Q: Which surface of the small ubiquitin-related modifier (SUMO) does this 93-residue minibinder cover?

The metazoan target: MAEEKKSDEHINLKVTGQDGSVVHFKIKKNTPLRKLMSAYCERTGVKMGSMRFRFDGQPINETDTPSQLDMEDGDAIDVFQQQTGGHFKYFMKS

The starting binder: SLIERLLDALYDLVRELFPDEPEDSDAFLMVMPEQPEGSEEGFLAEFDWYFDTLVRKKLENKSEEEIERIKRRMRERFRRAIREIRREEAAQQ

A: It covers the edge of a target strand, around Val22 to Lys28, and the neighbouring helix, from Lys35 to Arg43. Binder residues 30 to 34 pair with that strand through backbone hydrogen bonds, with the binder's first two helices and a loop adding contacts. All structures here are computed, and the binding outcomes are derived from them rather than measured. Each mutant is compared with the template, meaning the best design so far.

Q: What does p.Met32Phe do in the binder's strand?

A: It is predicted to impair binding. Met32 pairs its backbone with target His24, whereas the phenylalanine mutant cannot be placed reliably, leaving the cause unclear.

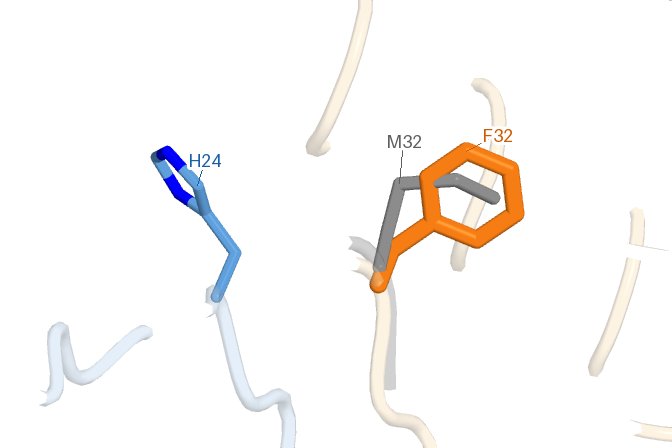
The p.Met32Phe substitution beside target His24, with the old side chain gray, the new one orange and the target's residues blue. In every panel, a dashed line is a polar contact in that particular model; the text goes by what most predictions agree on, which may be fewer bonds.

Q: And p.Met30Leu, in the same strand?

A: This mutant is predicted to bind more tightly and becomes the template. Both residues pair with the backbone of target Lys26 and rest against it. The less flexible leucine may fit better along the lysine's hydrocarbon stem.

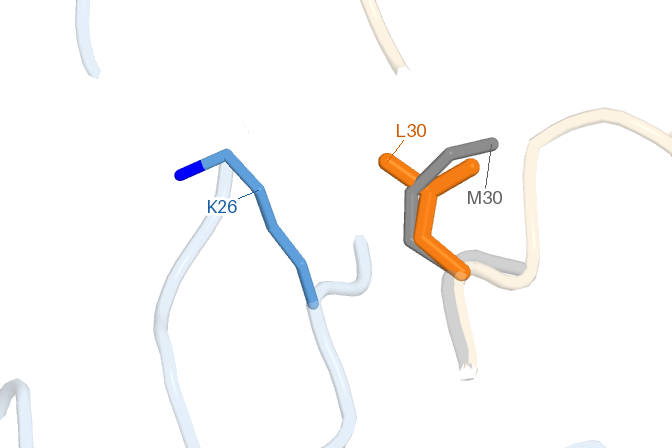
The p.Met30Leu substitution with target Lys26.

Q: What about p.Ser25Asp, in the binder's loop?

A: Predicted binding is about the same, so serine stays. It has no consistent target partner, and aspartate only grazes target Lys35, probably too little for their opposite charges to matter.

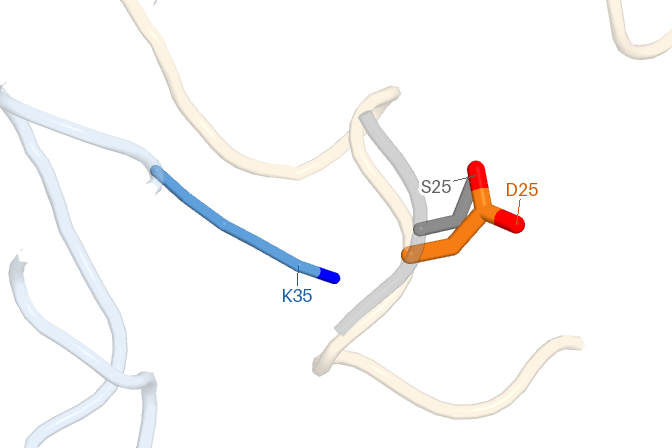
The p.Ser25Asp substitution near target Lys35.

Q: How does p.Glu34Met fare, just past the strand?

A: It is expected to hurt badly. Glu34 pairs its backbone with target Val22, lies against Val22 and His24, and hydrogen-bonds to His24. Losing its polar group may matter, but the mutant has no dependable modelled arrangement to show this.

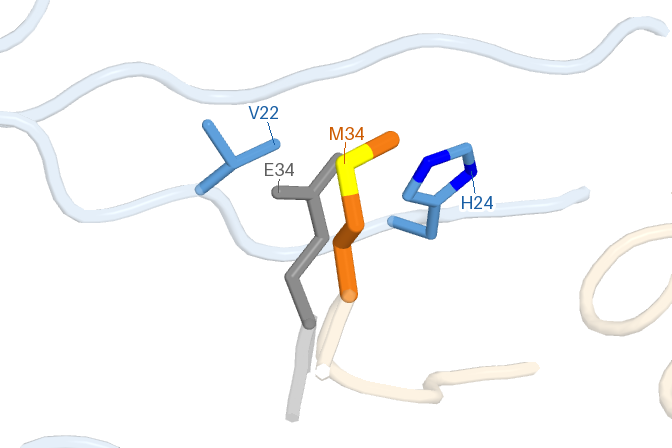
The p.Glu34Met substitution with target Val22 and His24.

Q: And p.Glu34Ser?

A: The mutant is predicted to bind more weakly. Serine keeps the interactions with target Val22 and a hydrogen bond to His24, but no longer rests against the histidine. Glutamate's length may therefore count alongside its polarity.

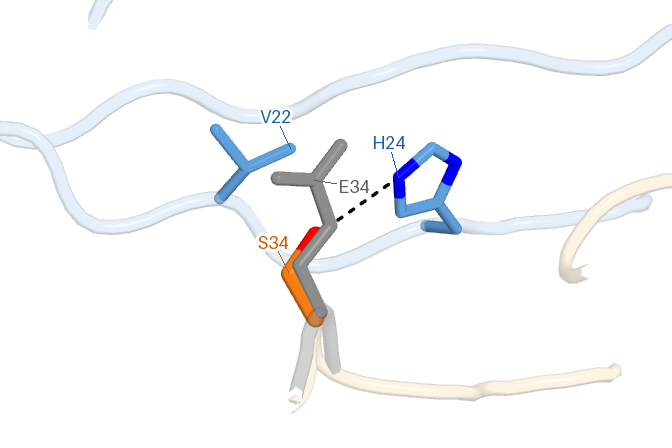
The p.Glu34Ser substitution with target Val22 and His24.

Q: What happens with p.Met32His?

A: It is predicted to impair binding severely. As with phenylalanine, the binder's placement is uncertain, so there is no telling whether the backbone bond to target His24 survives.

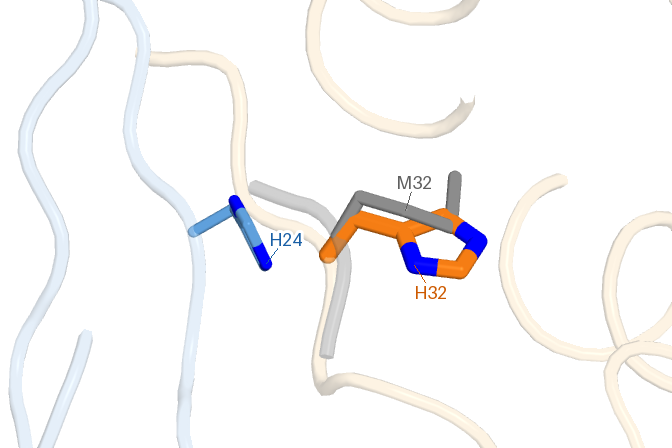
The p.Met32His substitution beside target His24.

Q: What does p.Leu30Trp do?

A: Much weaker binding is predicted. Leucine sits against target Lys26, while tryptophan yields no trustworthy model of the complex. Its fused rings may be too bulky here.

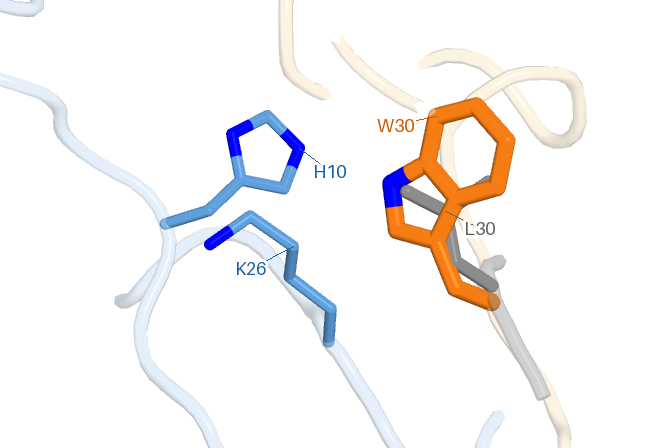
The p.Leu30Trp substitution with target His10 and Lys26.

Q: And p.Pro33Arg, at the strand's end?

A: It is predicted to improve binding, and Arg33 joins Leu30 in the template. Like proline, arginine touches target Val23 and Arg43. It also brings a positive charge near Arg43, and binder Glu34 stops packing against target His24, so the contacts do not explain the gain. Possibly the strand benefits from losing proline's backbone constraint.

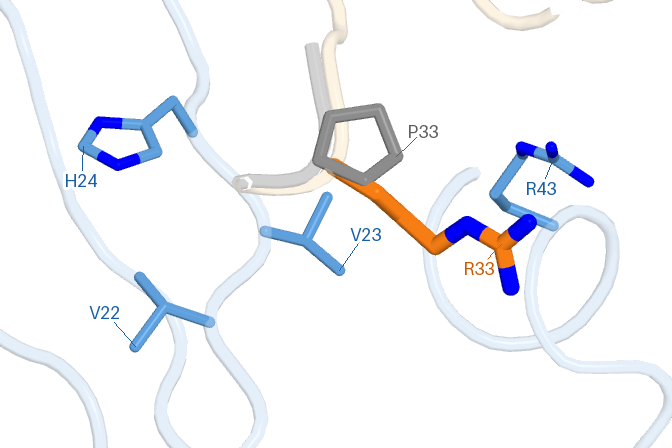
The p.Pro33Arg substitution among target Val22, Val23, His24 and Arg43.

Q: What about p.Val31Ile, within the strand?

A: This is expected to help, and it is carried forward too. Valine touches only target Phe25, while isoleucine also reaches Val23, Ala39 and Arg43. The extra carbon seems to fill the groove between the target's strand and helix, although binder Leu29 loses contact with target Ile27.

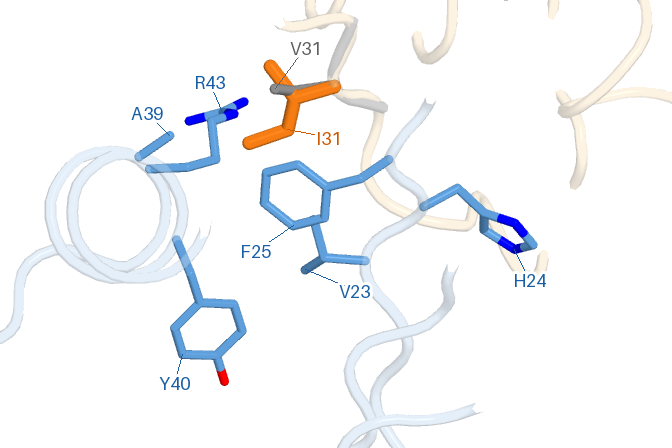
The p.Val31Ile substitution among target Val23, Phe25, Ala39 and Arg43.

Q: How does p.Leu7Ile fare, in the binder's first helix?

A: It is predicted to weaken binding. Leucine lies across target His24, Phe25 and Lys26, but isoleucine misses Phe25. Branching closer to the backbone may suit this surface less well.

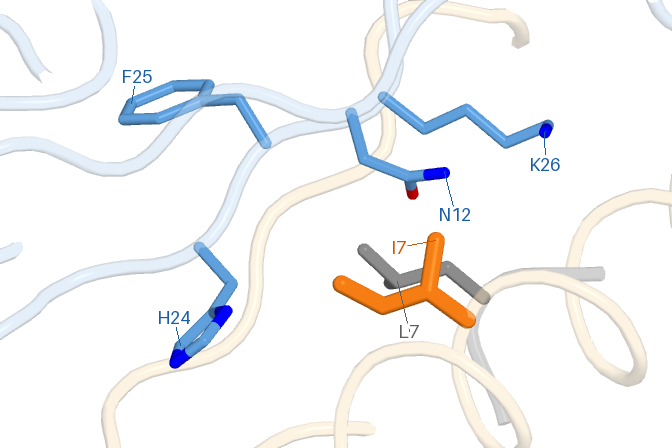
The p.Leu7Ile substitution with target Asn12, His24, Phe25 and Lys26.

Q: And p.Leu7Arg?

A: This mutant is predicted to bind far more weakly. Arginine stays against target His24 and hydrogen-bonds to Asn12 and the Phe25 backbone, but gives up leucine's packing against Phe25 and Lys26. Binder Glu4 loses contact with target Asn12, and binder Leu29 trades its contact with target Phe25 for a backbone bond to Lys26. The new polar bonds apparently cannot replace the nonpolar fit.

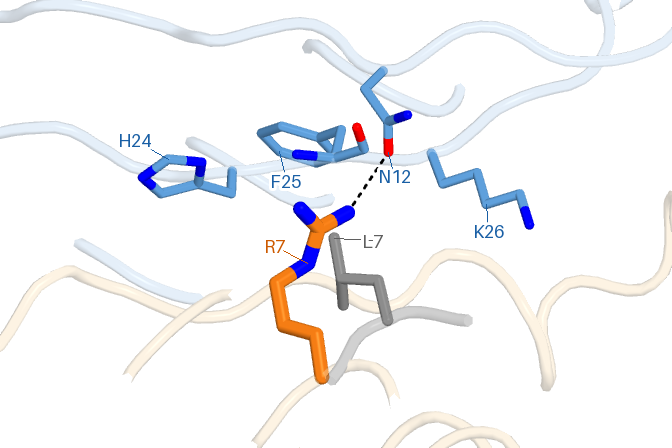
The p.Leu7Arg substitution with target Asn12, His24, Phe25 and Lys26.

Q: What does p.Leu30Ser do?

A: It is expected to hurt greatly. The backbone bond to target Lys26 remains, but serine no longer lies along that lysine, suggesting that side-chain coverage matters. A new salt bridge from binder Glu23 to target Lys28 does not compensate.

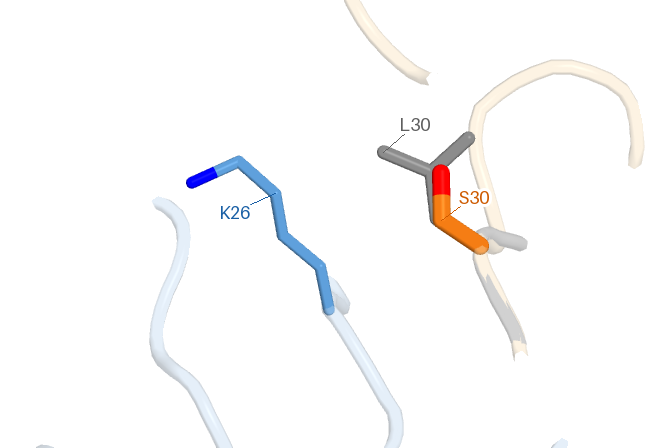
The p.Leu30Ser substitution with target Lys26.

Q: And p.Asp24Asn, in the loop?

A: Little change in binding is predicted, and the template stands. Either residue hydrogen-bonds to target Lys35 through its own backbone, which may be why the charge is dispensable.

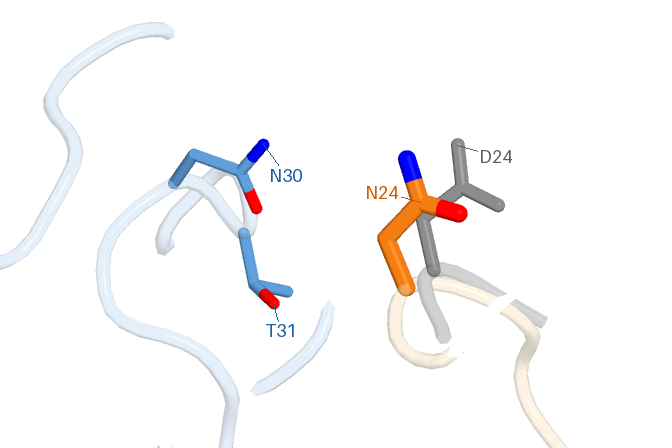
The p.Asp24Asn substitution near target Asn30 and Thr31.

Q: What about p.Leu30Tyr?

A: Predicted binding stays roughly level, so leucine is retained. Tyrosine preserves both the backbone bond and the packing with target Lys26, so a single ring appears to fit. Nearby, target Lys35 exchanges its salt bridge with binder Asp26 for hydrogen bonds to the backbones of binder Ser25 and Ala27.

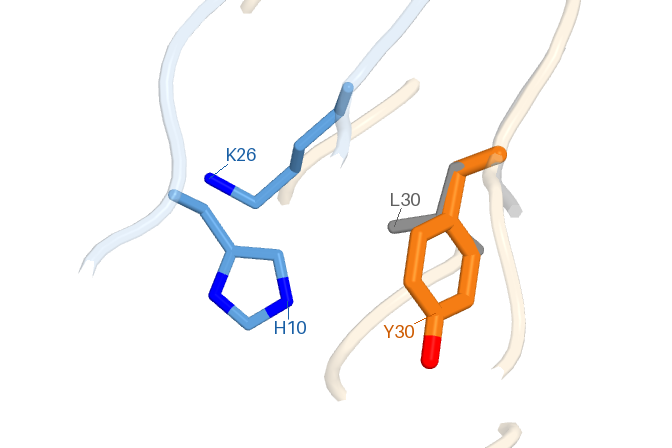
The p.Leu30Tyr substitution with target His10 and Lys26.

Q: How does p.Ile31Leu fare?

A: It is predicted to impair binding. Leucine reaches the same target residues, Val23, Phe25, Ala39 and Arg43, so the contacts offer no explanation. Isoleucine's shape and greater preference for strands may make the difference.

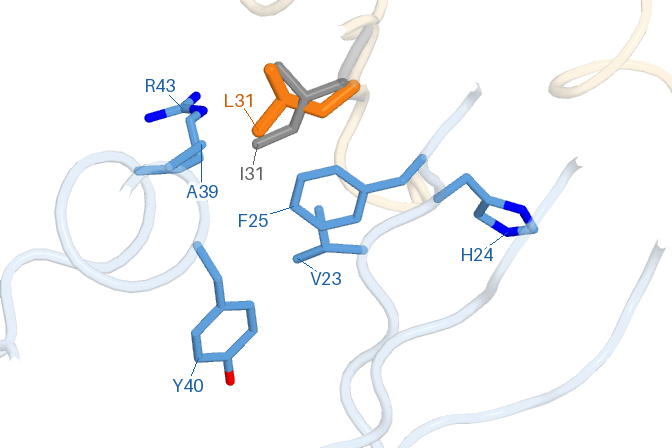
The p.Ile31Leu substitution among target Val23, Phe25, Ala39 and Arg43.

Q: And p.Met32Asp?

A: Far weaker binding is expected. The backbone bond to target His24 persists, so the cause is not evident from the contacts. Aspartate's poor tendency to form strands could contribute, though that would not account for phenylalanine or histidine.

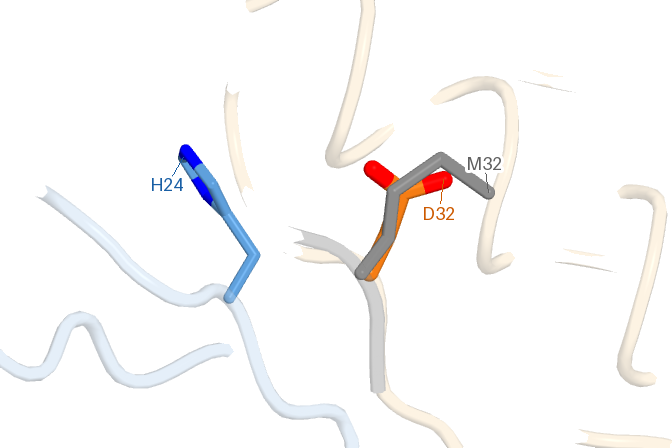
The p.Met32Asp substitution beside target His24.

Q: What happens with p.Ile31Tyr?

A: It is predicted to impair binding sharply. Tyrosine meets the same target residues as isoleucine, but binder Leu29 loses contact with target Phe25. A large ring with a polar tip probably crowds the groove.

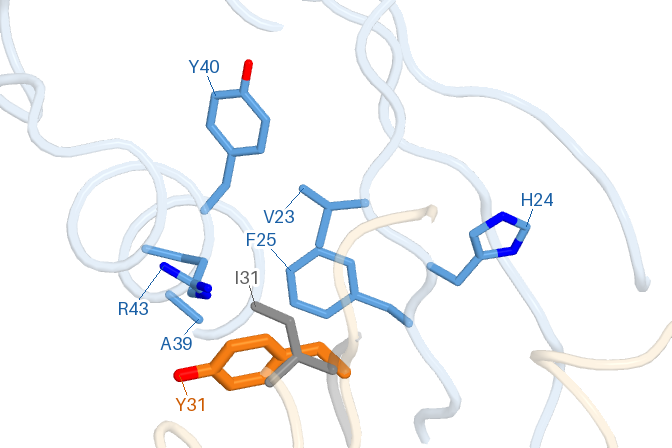
The p.Ile31Tyr substitution among target Val23, Phe25, Ala39 and Arg43.

Q: What does p.Arg33His do?

A: The mutant is predicted to bind much more weakly. Histidine still touches target Val23 but loses Arg43. Both proline and arginine lie against Arg43, which suggests that this packing matters more than avoiding like charges.

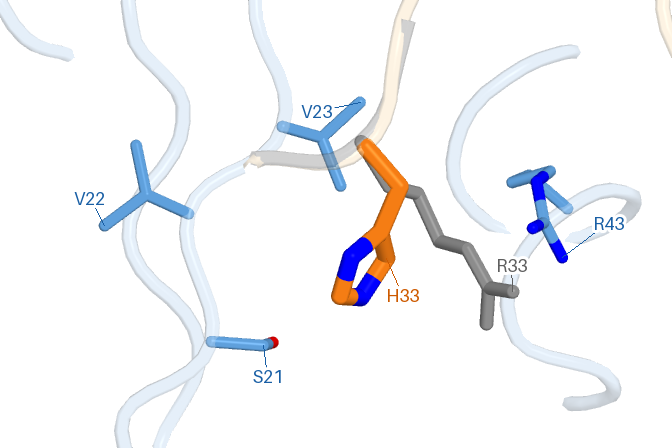
The p.Arg33His substitution among target Ser21, Val22, Val23 and Arg43.

Q: And p.Glu23Asp, in the loop?

A: It is expected to make little difference and is not adopted. The shorter acid still rests against target His10 and Lys28. It sits near the similarly charged target Glu9, while binder Tyr11 gains contact with target Lys6, with no evident net effect.

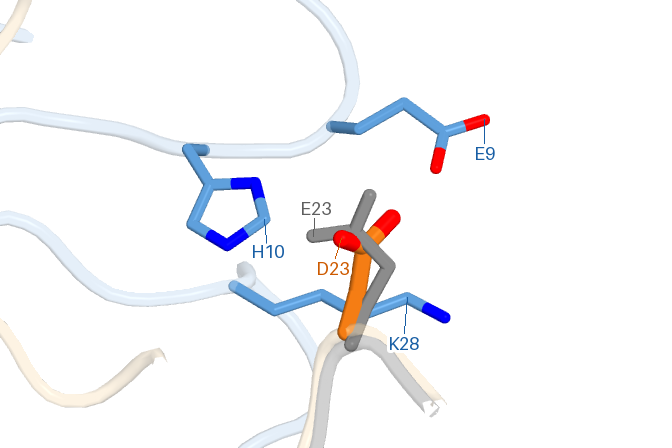
The p.Glu23Asp substitution with target Glu9, His10 and Lys28.

Q: Which design comes out best overall?

A: The one carrying p.Met30Leu/p.Val31Ile/p.Pro33Arg. It is predicted to bind far more tightly than the starting binder, and its interface is modelled with confidence.

Its sequence: SLIERLLDALYDLVRELFPDEPEDSDAFLLIMREQPEGSEEGFLAEFDWYFDTLVRKKLENKSEEEIERIKRRMRERFRRAIREIRREEAAQQ

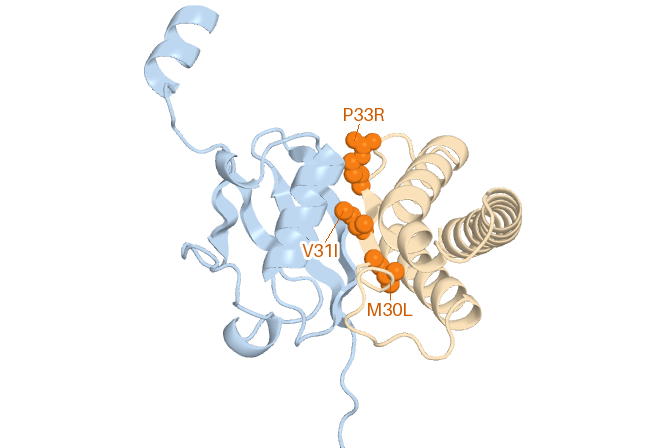
The whole final complex, with the target pale blue, the binder pale orange and the side chains that differ from the start as orange spheres.

Q: So what does this target want from a binder?

A: The predictions favor a binder strand paired with the backbone of target Val22, His24 and Lys26, carrying closely fitted side chains. Binder position 30 does best with leucine or tyrosine against target Lys26, and position 31 with isoleucine in the groove by target Phe25. Methionine is preferred at 32, for unclear reasons. Arginine at 33 spans target Val23 and Arg43, glutamate at 34 hydrogen-bonds to target His24, and leucine at 7 covers the target strand from the binder's first helix.

They disfavor serine or tryptophan at binder position 30, leucine or tyrosine at 31, phenylalanine, histidine or aspartate at 32, histidine at 33, methionine or serine at 34, and isoleucine or arginine at 7. Modest polar substitutions at loop positions 23 to 25 barely alter predicted binding, so the fit along the strand deserves attention first.